Q: What is the target?

A: It is an IS605-family transposase from Bacilli, or possibly one domain of it, and the binder is a nanobody. All structures and outcomes here come from computation, not from experiment.

Q: The target sequence is: MKLLKAYKTEINPTEQQIFIIRKTMGTGRYVYNLFLSINRWRYECGYCYLNAYAFSKWLNNTYLKENTKEMWIKSVHAKSVKQSIINADQAMKKFFKHQAGFPKYKSRKKDWGSFYFFKNGSKQFIDCERHRIKIPTLGWIRIKEKGYFPTDNKLNVIKNGTISEKAGRYYLSILVEQSENNKNKITVKNQLVLI

The starting nanobody, numbered sequentially rather than by an antibody scheme, is: QVQLVESGGGLVQAGDSLRLSCAASGRTDRILFMGWFRQAPGKERERVASIQASSGSTDYADSVKGRFTISRDNAKRTLYLQMNTLKPEDTAVYYCAALDRSMLIYWGQGTQVTVSS

Here is the predicted structure of the unmutated complex.
């Protein structure tokens, strides 16, 4: 039996890690806005809408080759960029279904940074010590609340995660699939959650 | 943040040429695409030509391919539409448009082009 548990705590990244986090968040906002801008222009021109898949192909095979000064988009975690594209496509689809207004452009002042790392469905066992956790592209990040995350790397698989920033402080949220044994079984106070 | 002003429209005979200009001012550094659009009476506005600001890559409506040429002068911040071999069907109000990186589309006031047979 497998359990799904969410964890969120403050992290203490190094200056170099903060740089990578901010760059990834900014790139995500940029690509989100580019998706919306291009599809707005295509609508005015009478072209077909580019969904997330078609936009990703166009970005990599056409746009970046023609706009080499924007190759810095490729310098951040690719799955984070892909998720930003998916989010923009989903926002447009809600608009098409009359479930929301036209999506708004994202800005650093109004849209606090968060970005997705880890694709759902990939097996990635947690790699965590009492005071730090290893995150793709960032390496070991210090955790302010020691002992917070599970450390058994054979019982815990990271499904997805986000890093967020609020007022100069950084937070890590992860969703963990836990393989159950008697020591980890959720009691009456907790619910067993089947995947 | 971007202002667009078209000029160069007028009345011409079939077969003539015209060159439209679109002067851009304001925050033009964030422009992704520029283009020419036209609207004839009783018809929907249609794309005539589009140009990607950074690469110069162009695209044309089928009805104008081979006859019209879109171009930019970056130093003058001006978009051009060279219209050759004009036909009465090209009669319309021509609009300059620009898309910026913030999803905003800016439109000029339009310039009338009339082609008599």
């Amino acid at each position: 039996m497998k359990l799904l548990k969410a964890y969120k705590t403050e992290i203490n990244p190094t200056e170099q890690q903060i740089f990578i986090i901010r760059k990834t968040m900014g790139t995500g906002r940029y690509v989100y806005n580019l998706f919306l801008s291009i599809n707005r222009w295509r609508y005015e021109c009478g072209y077909c809408y580019l969904n997330a898949y078609a936009f990703s192909k166009w970005l990599n095979n056409t746009y970046l080759k023609e706009n080499t000064k924007e190759m810095w988009i490729k310098s951040v975690h690719a799955k984070s960029v892909k998720q930003s594209i998916i989010n923009a496509d989903q926002a447009m689809k809600k608009f098409f279904k009359h479930q929301a207004g036209f999506p708004k452009y994202k800005s650093r002042k109004k849209d606090w940074g968060s970005f997705y790392f880890f694709k759902n469905g990939s097996k990635q066992f947690i790699d965590c010590e009492r005071h730090r956790i290893k995150i793709p592209t960032l390496g070991w990040i210090r955790i302010k609340e020691k002992g917070y995350f599970p450390t058994d790397n054979k019982l815990n698989v990271i499904k997805n995660g986000t890093i967020s920033e609020k007022a100069g402080r950084y937070y890590l949220s992860i969703l963990v699939e836990q393989s159950e044994n008697n020591k980890n079984k959720i009691t009456v106070k907790n619910q067993l959650v089947l995947i | 943040q971007v202002q667009l002003v078209e000029s160069g429209g007028g009345l011409v005979q079939a077969g003539d040429s015209l060159r439209l200009s679109c002067a851009a001012s304001g925050r033009t550094d964030r422009i992704l695409f520029m283009g020419w659009f036209r609207q004839a009476p009783g018809k929907e506005r249609e794309r005539v030509a589009s140009i990607q600001a950074s690469s110069g890559s162009t695209d044309y409506a089928d009805s104008v391919k081979g006859r019209f040429t879109i171009s930019r002068d970056n130093a003058k911040r001006t978009l051009y539409l060279q219209m050759n071999t004009l036909k009465p069907e090209d009669t319309a109000v021509y609009y300059c448009a620009a898309l910026d990186r913030s999803m905003l589309i800016y439109w000029g006031q339009g310039t009338q082009v009339t082609v008599s047979s």

Where does it sit?

A: It lies on a mostly helical surface of the target, including Tyr30, Ser37, Ile38, Trp41, Glu44, Tyr63 and Glu66, with nearby loop residues such as Tyr47 and Glu70. All three CDR loops and part of the framework take part.

Q: What does the first trial, F33Y+S55T+L99I+I105A, do?

A: It is predicted to diminish binding greatly and is dropped. Originally, the binder's Phe33 in CDR1 and Leu99 in CDR3 flank target Trp41, while its Ser55 meets Glu66 and its Ile105 meets Arg40 and Glu44. Reshaping or trimming these side chains may spoil the fit, but the variant has no reliable pose to show which matters.

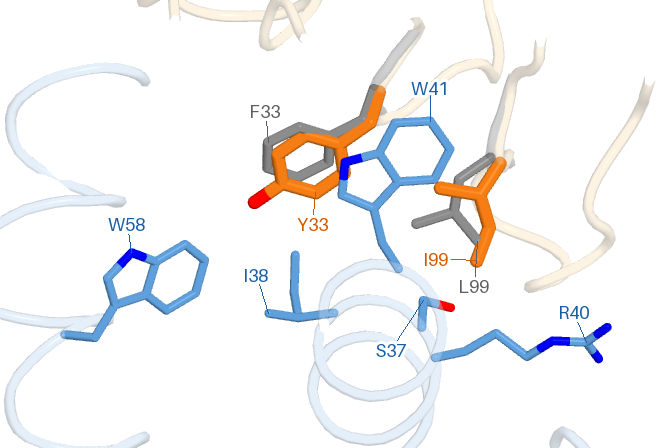
F33Y and L99I are overlaid on the earlier pose near target Ile38 and Trp41, with old side chains gray, new ones orange and target residues blue. Only one of the repeated predictions is pictured each time, with dashes for its possible hydrogen bonds; only those that persist from model to model count as bonds in the text.

Q: What about L32F+S54N+S55E+R101Y?

A: Predicted binding again falls sharply, so the start remains the best design so far. The mutations replace binder residues that touch target Leu34, Asn67 and Glu66, along with the CDR3 arginine that pairs with Glu70. A new glutamate near target Glu66 could be repelled, but the pose is too uncertain to tell.

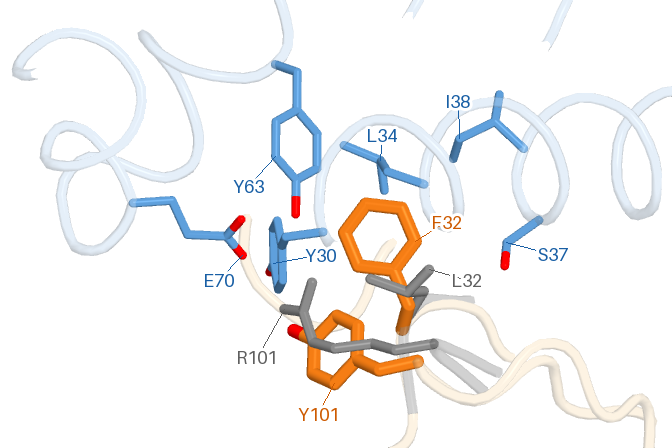
R101Y and L32F are overlaid on the earlier pose near target Tyr30, Leu34 and Glu70.

Q: And F33Y+Q52K+D100H+L104G?

A: This set is predicted to boost binding and becomes the best design so far. The binder's Tyr33 keeps the ring contacts with target Ile38 and Trp41. In CDR2, Lys52 trades the glutamine's hydrogen bonds for a salt bridge with target Glu66. In CDR3, His100 and Gly104 gain backbone hydrogen bonds to target Ser37. Charge pairing and a closer-fitting loop are plausible reasons, though no mutation can be credited alone.

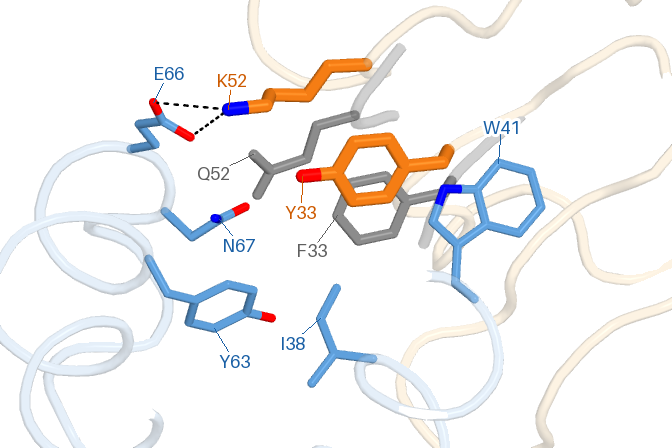
F33Y and Q52K are shown with target Ile38, Trp41, Tyr63 and Glu66.

Q: What happens with M103R?

A: It is predicted to boost binding and is carried forward. By now this CDR3 position only grazes target Ser37 and Tyr105, whether methionine or arginine. Binder Ser102 gains contact with target Asn33, while binder Arg101 loses its hydrogen bond to Tyr63. These contacts do not clearly explain the gain.

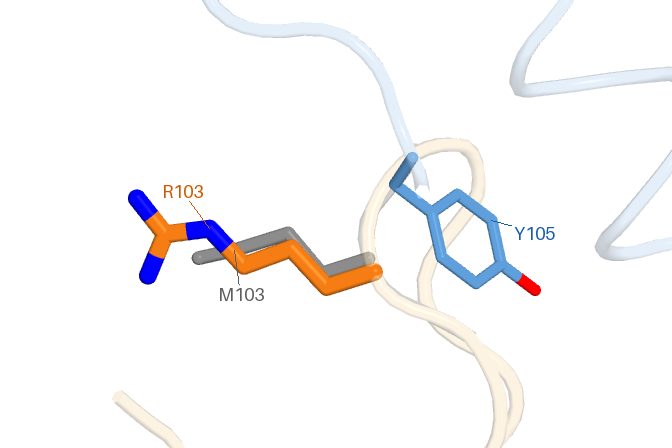
M103R is shown beside target Tyr105.

Q: How does L32M+M34V+H100N+R101K fare?

A: Predicted binding is about the same, so it is not kept. The binder's Met32 reaches target Ile38 and Trp58 as well as Tyr63, while its Val34 stays peripheral. Binder Asn100 and Lys101 retain the backbone bonds to target Ser37, and the lysine preserves the Glu70 salt bridge. Small contact losses elsewhere may offset the methionine's reach.

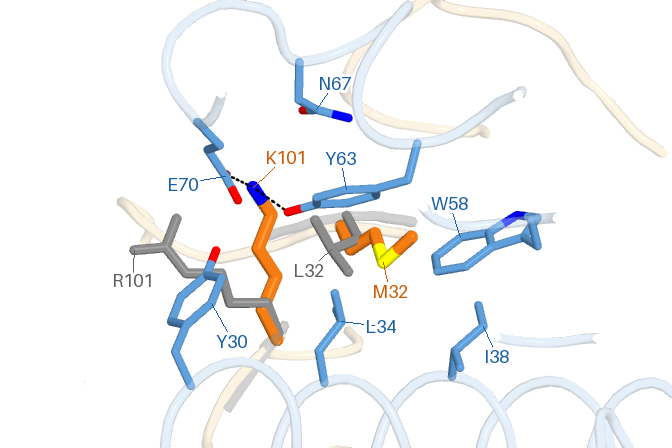
R101K and L32M are shown with target Ile38, Trp58, Tyr63 and Glu70.

Q: What does R101G do on its own?

A: It leaves predicted binding essentially unchanged and is set aside. The binder loses the arginine's contact with target Tyr30 and its salt bridge with Glu70, but the backbone bond to Ser37 survives. The binder's Arg30 also picks up target Tyr30. The long side chain therefore seems dispensable, perhaps because another residue can partly stand in.

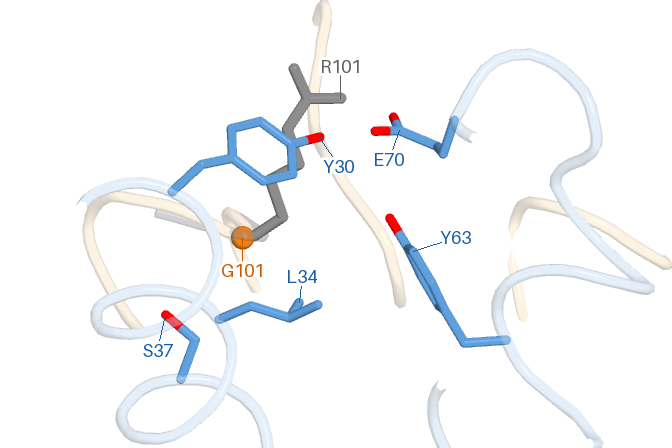
R101G is shown with target Tyr30, Ser37 and Glu70.

Q: What about G35N+S102N+R103S+G104L?

A: The combination is predicted to diminish binding and is dropped. Binder Asn35, in CDR1, presses against target Trp41, and the framework's Phe37 loses that contact. Binder Asn102 and Ser103 add hydrogen bonds to the target, but positions 100 and 104 lose their backbone bonds to Ser37. Filling either glycine's space could be the cost.

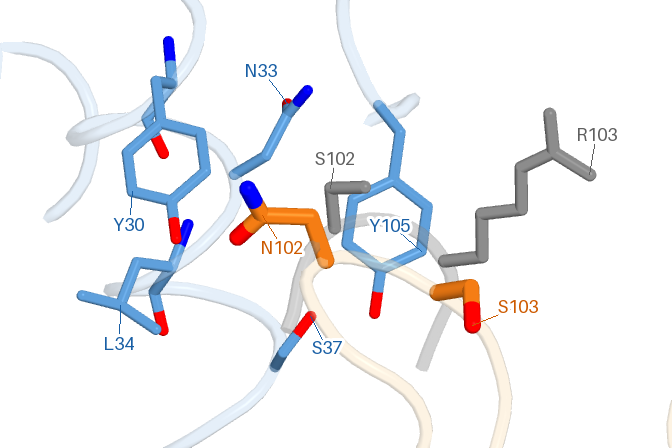
S102N and R103S are shown with target Tyr30, Asn33, Leu34 and Ser37.

Q: And Y33E+R101S+S102L+R103H?

A: No real change in binding is predicted, and the best design so far stays. The binder's Glu33 still lies against target Trp41 and adds a hydrogen bond to it. Its Ser101 gives up Tyr30 and Glu70 but keeps the backbone bond to Ser37, while its Leu102 covers Tyr30 and its His103 remains marginal. Gains and losses may cancel.

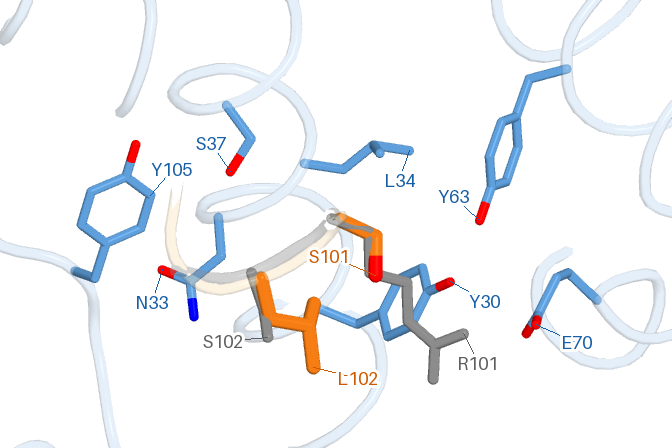
R101S and S102L are shown with target Tyr30, Asn33, Ser37 and Glu70.

Q: What does G104Q do?

A: This single mutation is predicted to diminish binding, so glycine stays. The glutamine only brushes target Tyr105, and binder positions 100, 101 and 104 all lose their backbone bonds to target Ser37. New hydrogen bonds from binder Ser102 do not make up for it. Glycine probably allows a loop shape that larger residues hinder, which also fits the leucine tried here.

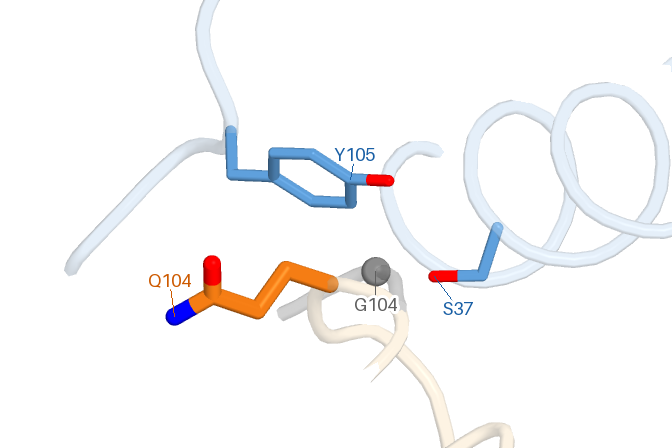
G104Q is shown with target Ser37 and Tyr105.

Q: And G35S?

A: Predicted binding is diminished, and the mutation is discarded. Serine touches target Trp41 more than glycine does, but binder Phe37 loses Trp41, and binder Arg47 no longer rests against target Tyr47. As with asparagine, the side chain seems to take up room the tryptophan needs to settle against the framework.

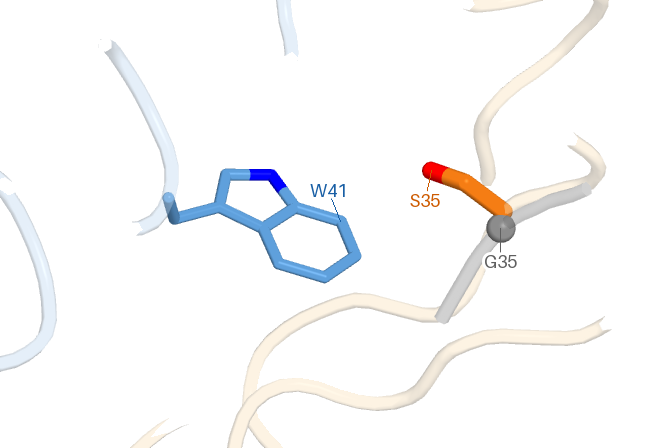
G35S is shown beside target Trp41.

Q: What comes of K52N+A53I+S54K+S57R?

A: Binding is predicted to hold about level, so these CDR2 mutations are not adopted. Binder Asn52 makes a hydrogen bond to target Glu66 in place of the salt bridge, which binder Arg57 now supplies. The binder's Ile53 stays clear of the target, and its Lys54 only skims it. The positive partner for Glu66 can apparently come from another position.

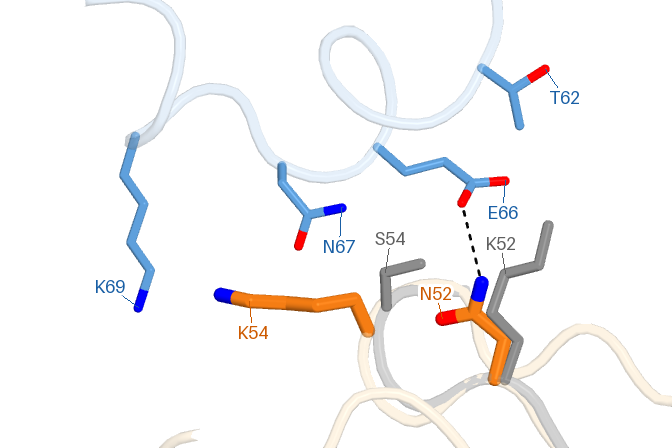
S54K and K52N are shown with target Glu66, Asn67 and Lys69.

Q: How about G35I+K52Y+S54K+R103N?

A: This is predicted to diminish binding severely and is not kept. Binder Ile35 meets target Trp41, while binder Phe37 and Ala97 both lose it. The binder's Tyr52 forfeits the Glu66 salt bridge, its Lys54 lies near the like-charged target Lys69, and its Asn103 stays peripheral. Crowding and poorer charge matching may both contribute.

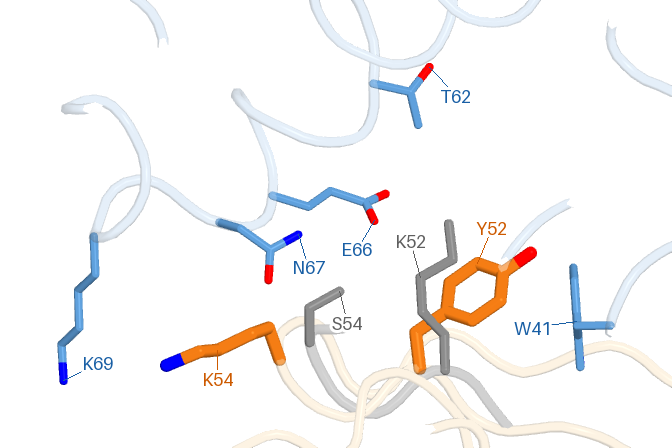
K52Y and S54K are shown with target Glu66, Asn67 and Lys69.

Q: What does H100D do?

A: Restoring the original aspartate makes little predicted difference, and histidine is retained. The backbone bond to target Ser37 persists, although binder Arg101 swaps its Glu70 salt bridge for a hydrogen bond to target Tyr30. Position 100 appears to work through its backbone, so the histidine is unlikely to explain the earlier gain.

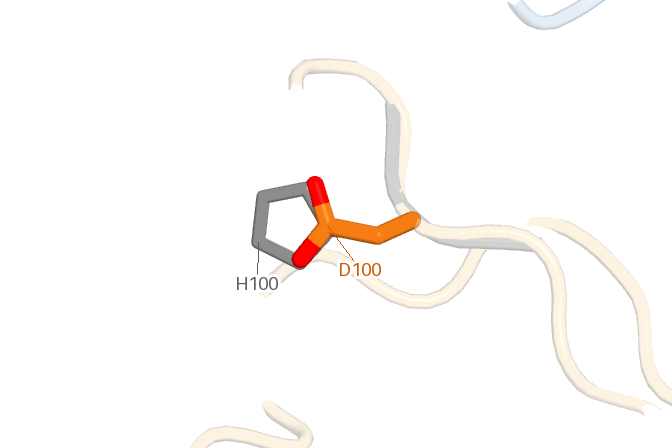
H100D is shown with no target residue close enough to be drawn.

Q: And Y33F+L99F+R101L+R103Y?

A: A large drop in binding is predicted, so the set is dropped. Binder Phe33 touches target Ile38 and Trp41, and binder Phe99 keeps the leucine's partners. However, binder Ala97 loses Trp41, positions 100 and 101 lose their backbone bonds to Ser37, and Leu101 cannot pair with Glu70. The binder's Tyr103 makes no lasting contact. The bulkier residue at 99 may displace CDR3, but it is not tested alone.

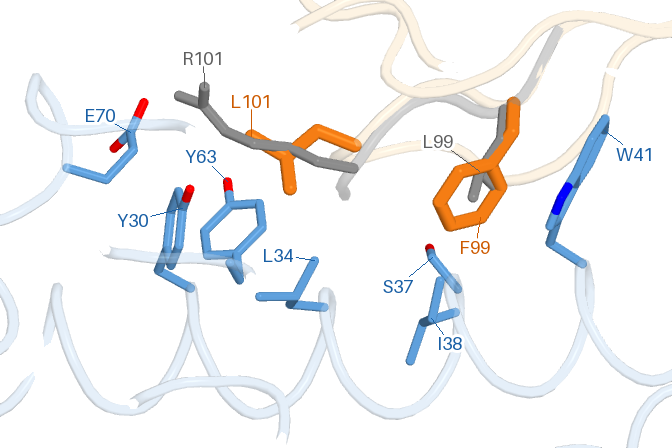
R101L and L99F are shown with target Tyr30, Leu34, Ser37 and Trp41.

Q: What about S54D+L99R+S102D+I105T?

A: It is predicted to diminish binding greatly and is set aside. Binder Asp54 bonds to target Asn67 but sits near the negative Glu66, and binder Asp102 makes only glancing contact. The binder's Arg99 and Thr105 add hydrogen bonds, to target Ser37 and Glu44 among others, while its Gly104 loses Ser37. Charge repulsion and polar groups replacing hydrophobic ones around Trp41 may outweigh the new bonds.

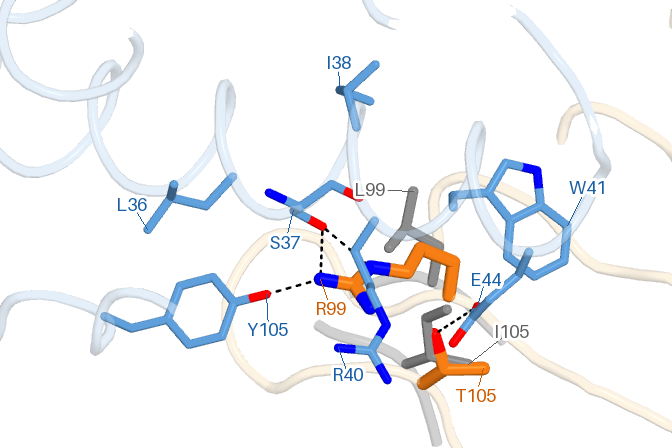
L99R and I105T are shown with target Ser37, Arg40, Trp41 and Glu44.

Q: Which design is best overall?

A: It is the start with F33Y+Q52K+D100H+M103R+L104G, which has a confidently modelled interface and far better predicted binding. Its sequence is: QVQLVESGGGLVQAGDSLRLSCAASGRTDRILYMGWFRQAPGKERERVASIKASSGSTDYADSVKGRFTISRDNAKRTLYLQMNTLKPEDTAVYYCAALHRSRGIYWGQGTQVTVSS

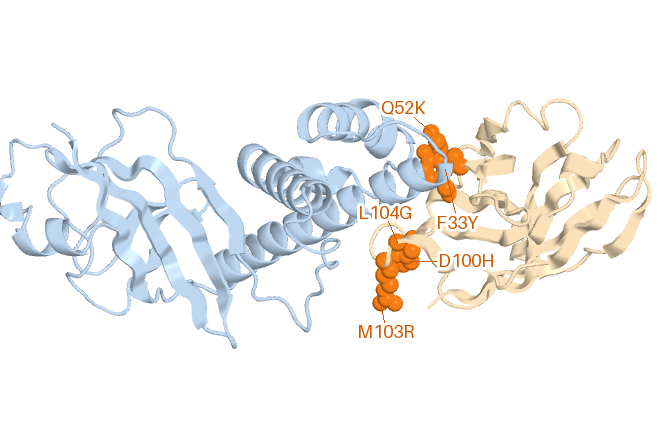
The final complex shows the target in pale blue, the binder in pale orange and the side chains that differ from the start as orange spheres.

Q: What does this target want from a binder?

A: The predictions favor a snug, largely hydrophobic pocket for target Trp41, formed by binder Tyr33, Phe37, Ala97, Leu99 and Ile105, with Gly35 leaving room. They favor a CDR3 backbone that hydrogen-bonds to target Ser37, helped by Gly104, and arginine over methionine at 103 for unclear reasons. The target's acidic residues have positive partners: Glu66 takes binder Lys52 or a nearby arginine, and Glu44 takes binder Arg45. Binder Arg47 and Asp59 hold the edge at target Tyr47.

Binder position 100 tolerates several polar residues, and 101 accepts glycine, serine or lysine. The clearest things to avoid are side chains at 35 and bulky ones at 104. Replacing Leu99, or placing like charges near target Glu66 or Lys69, also looks unfavorable, though that evidence comes only from combined mutations.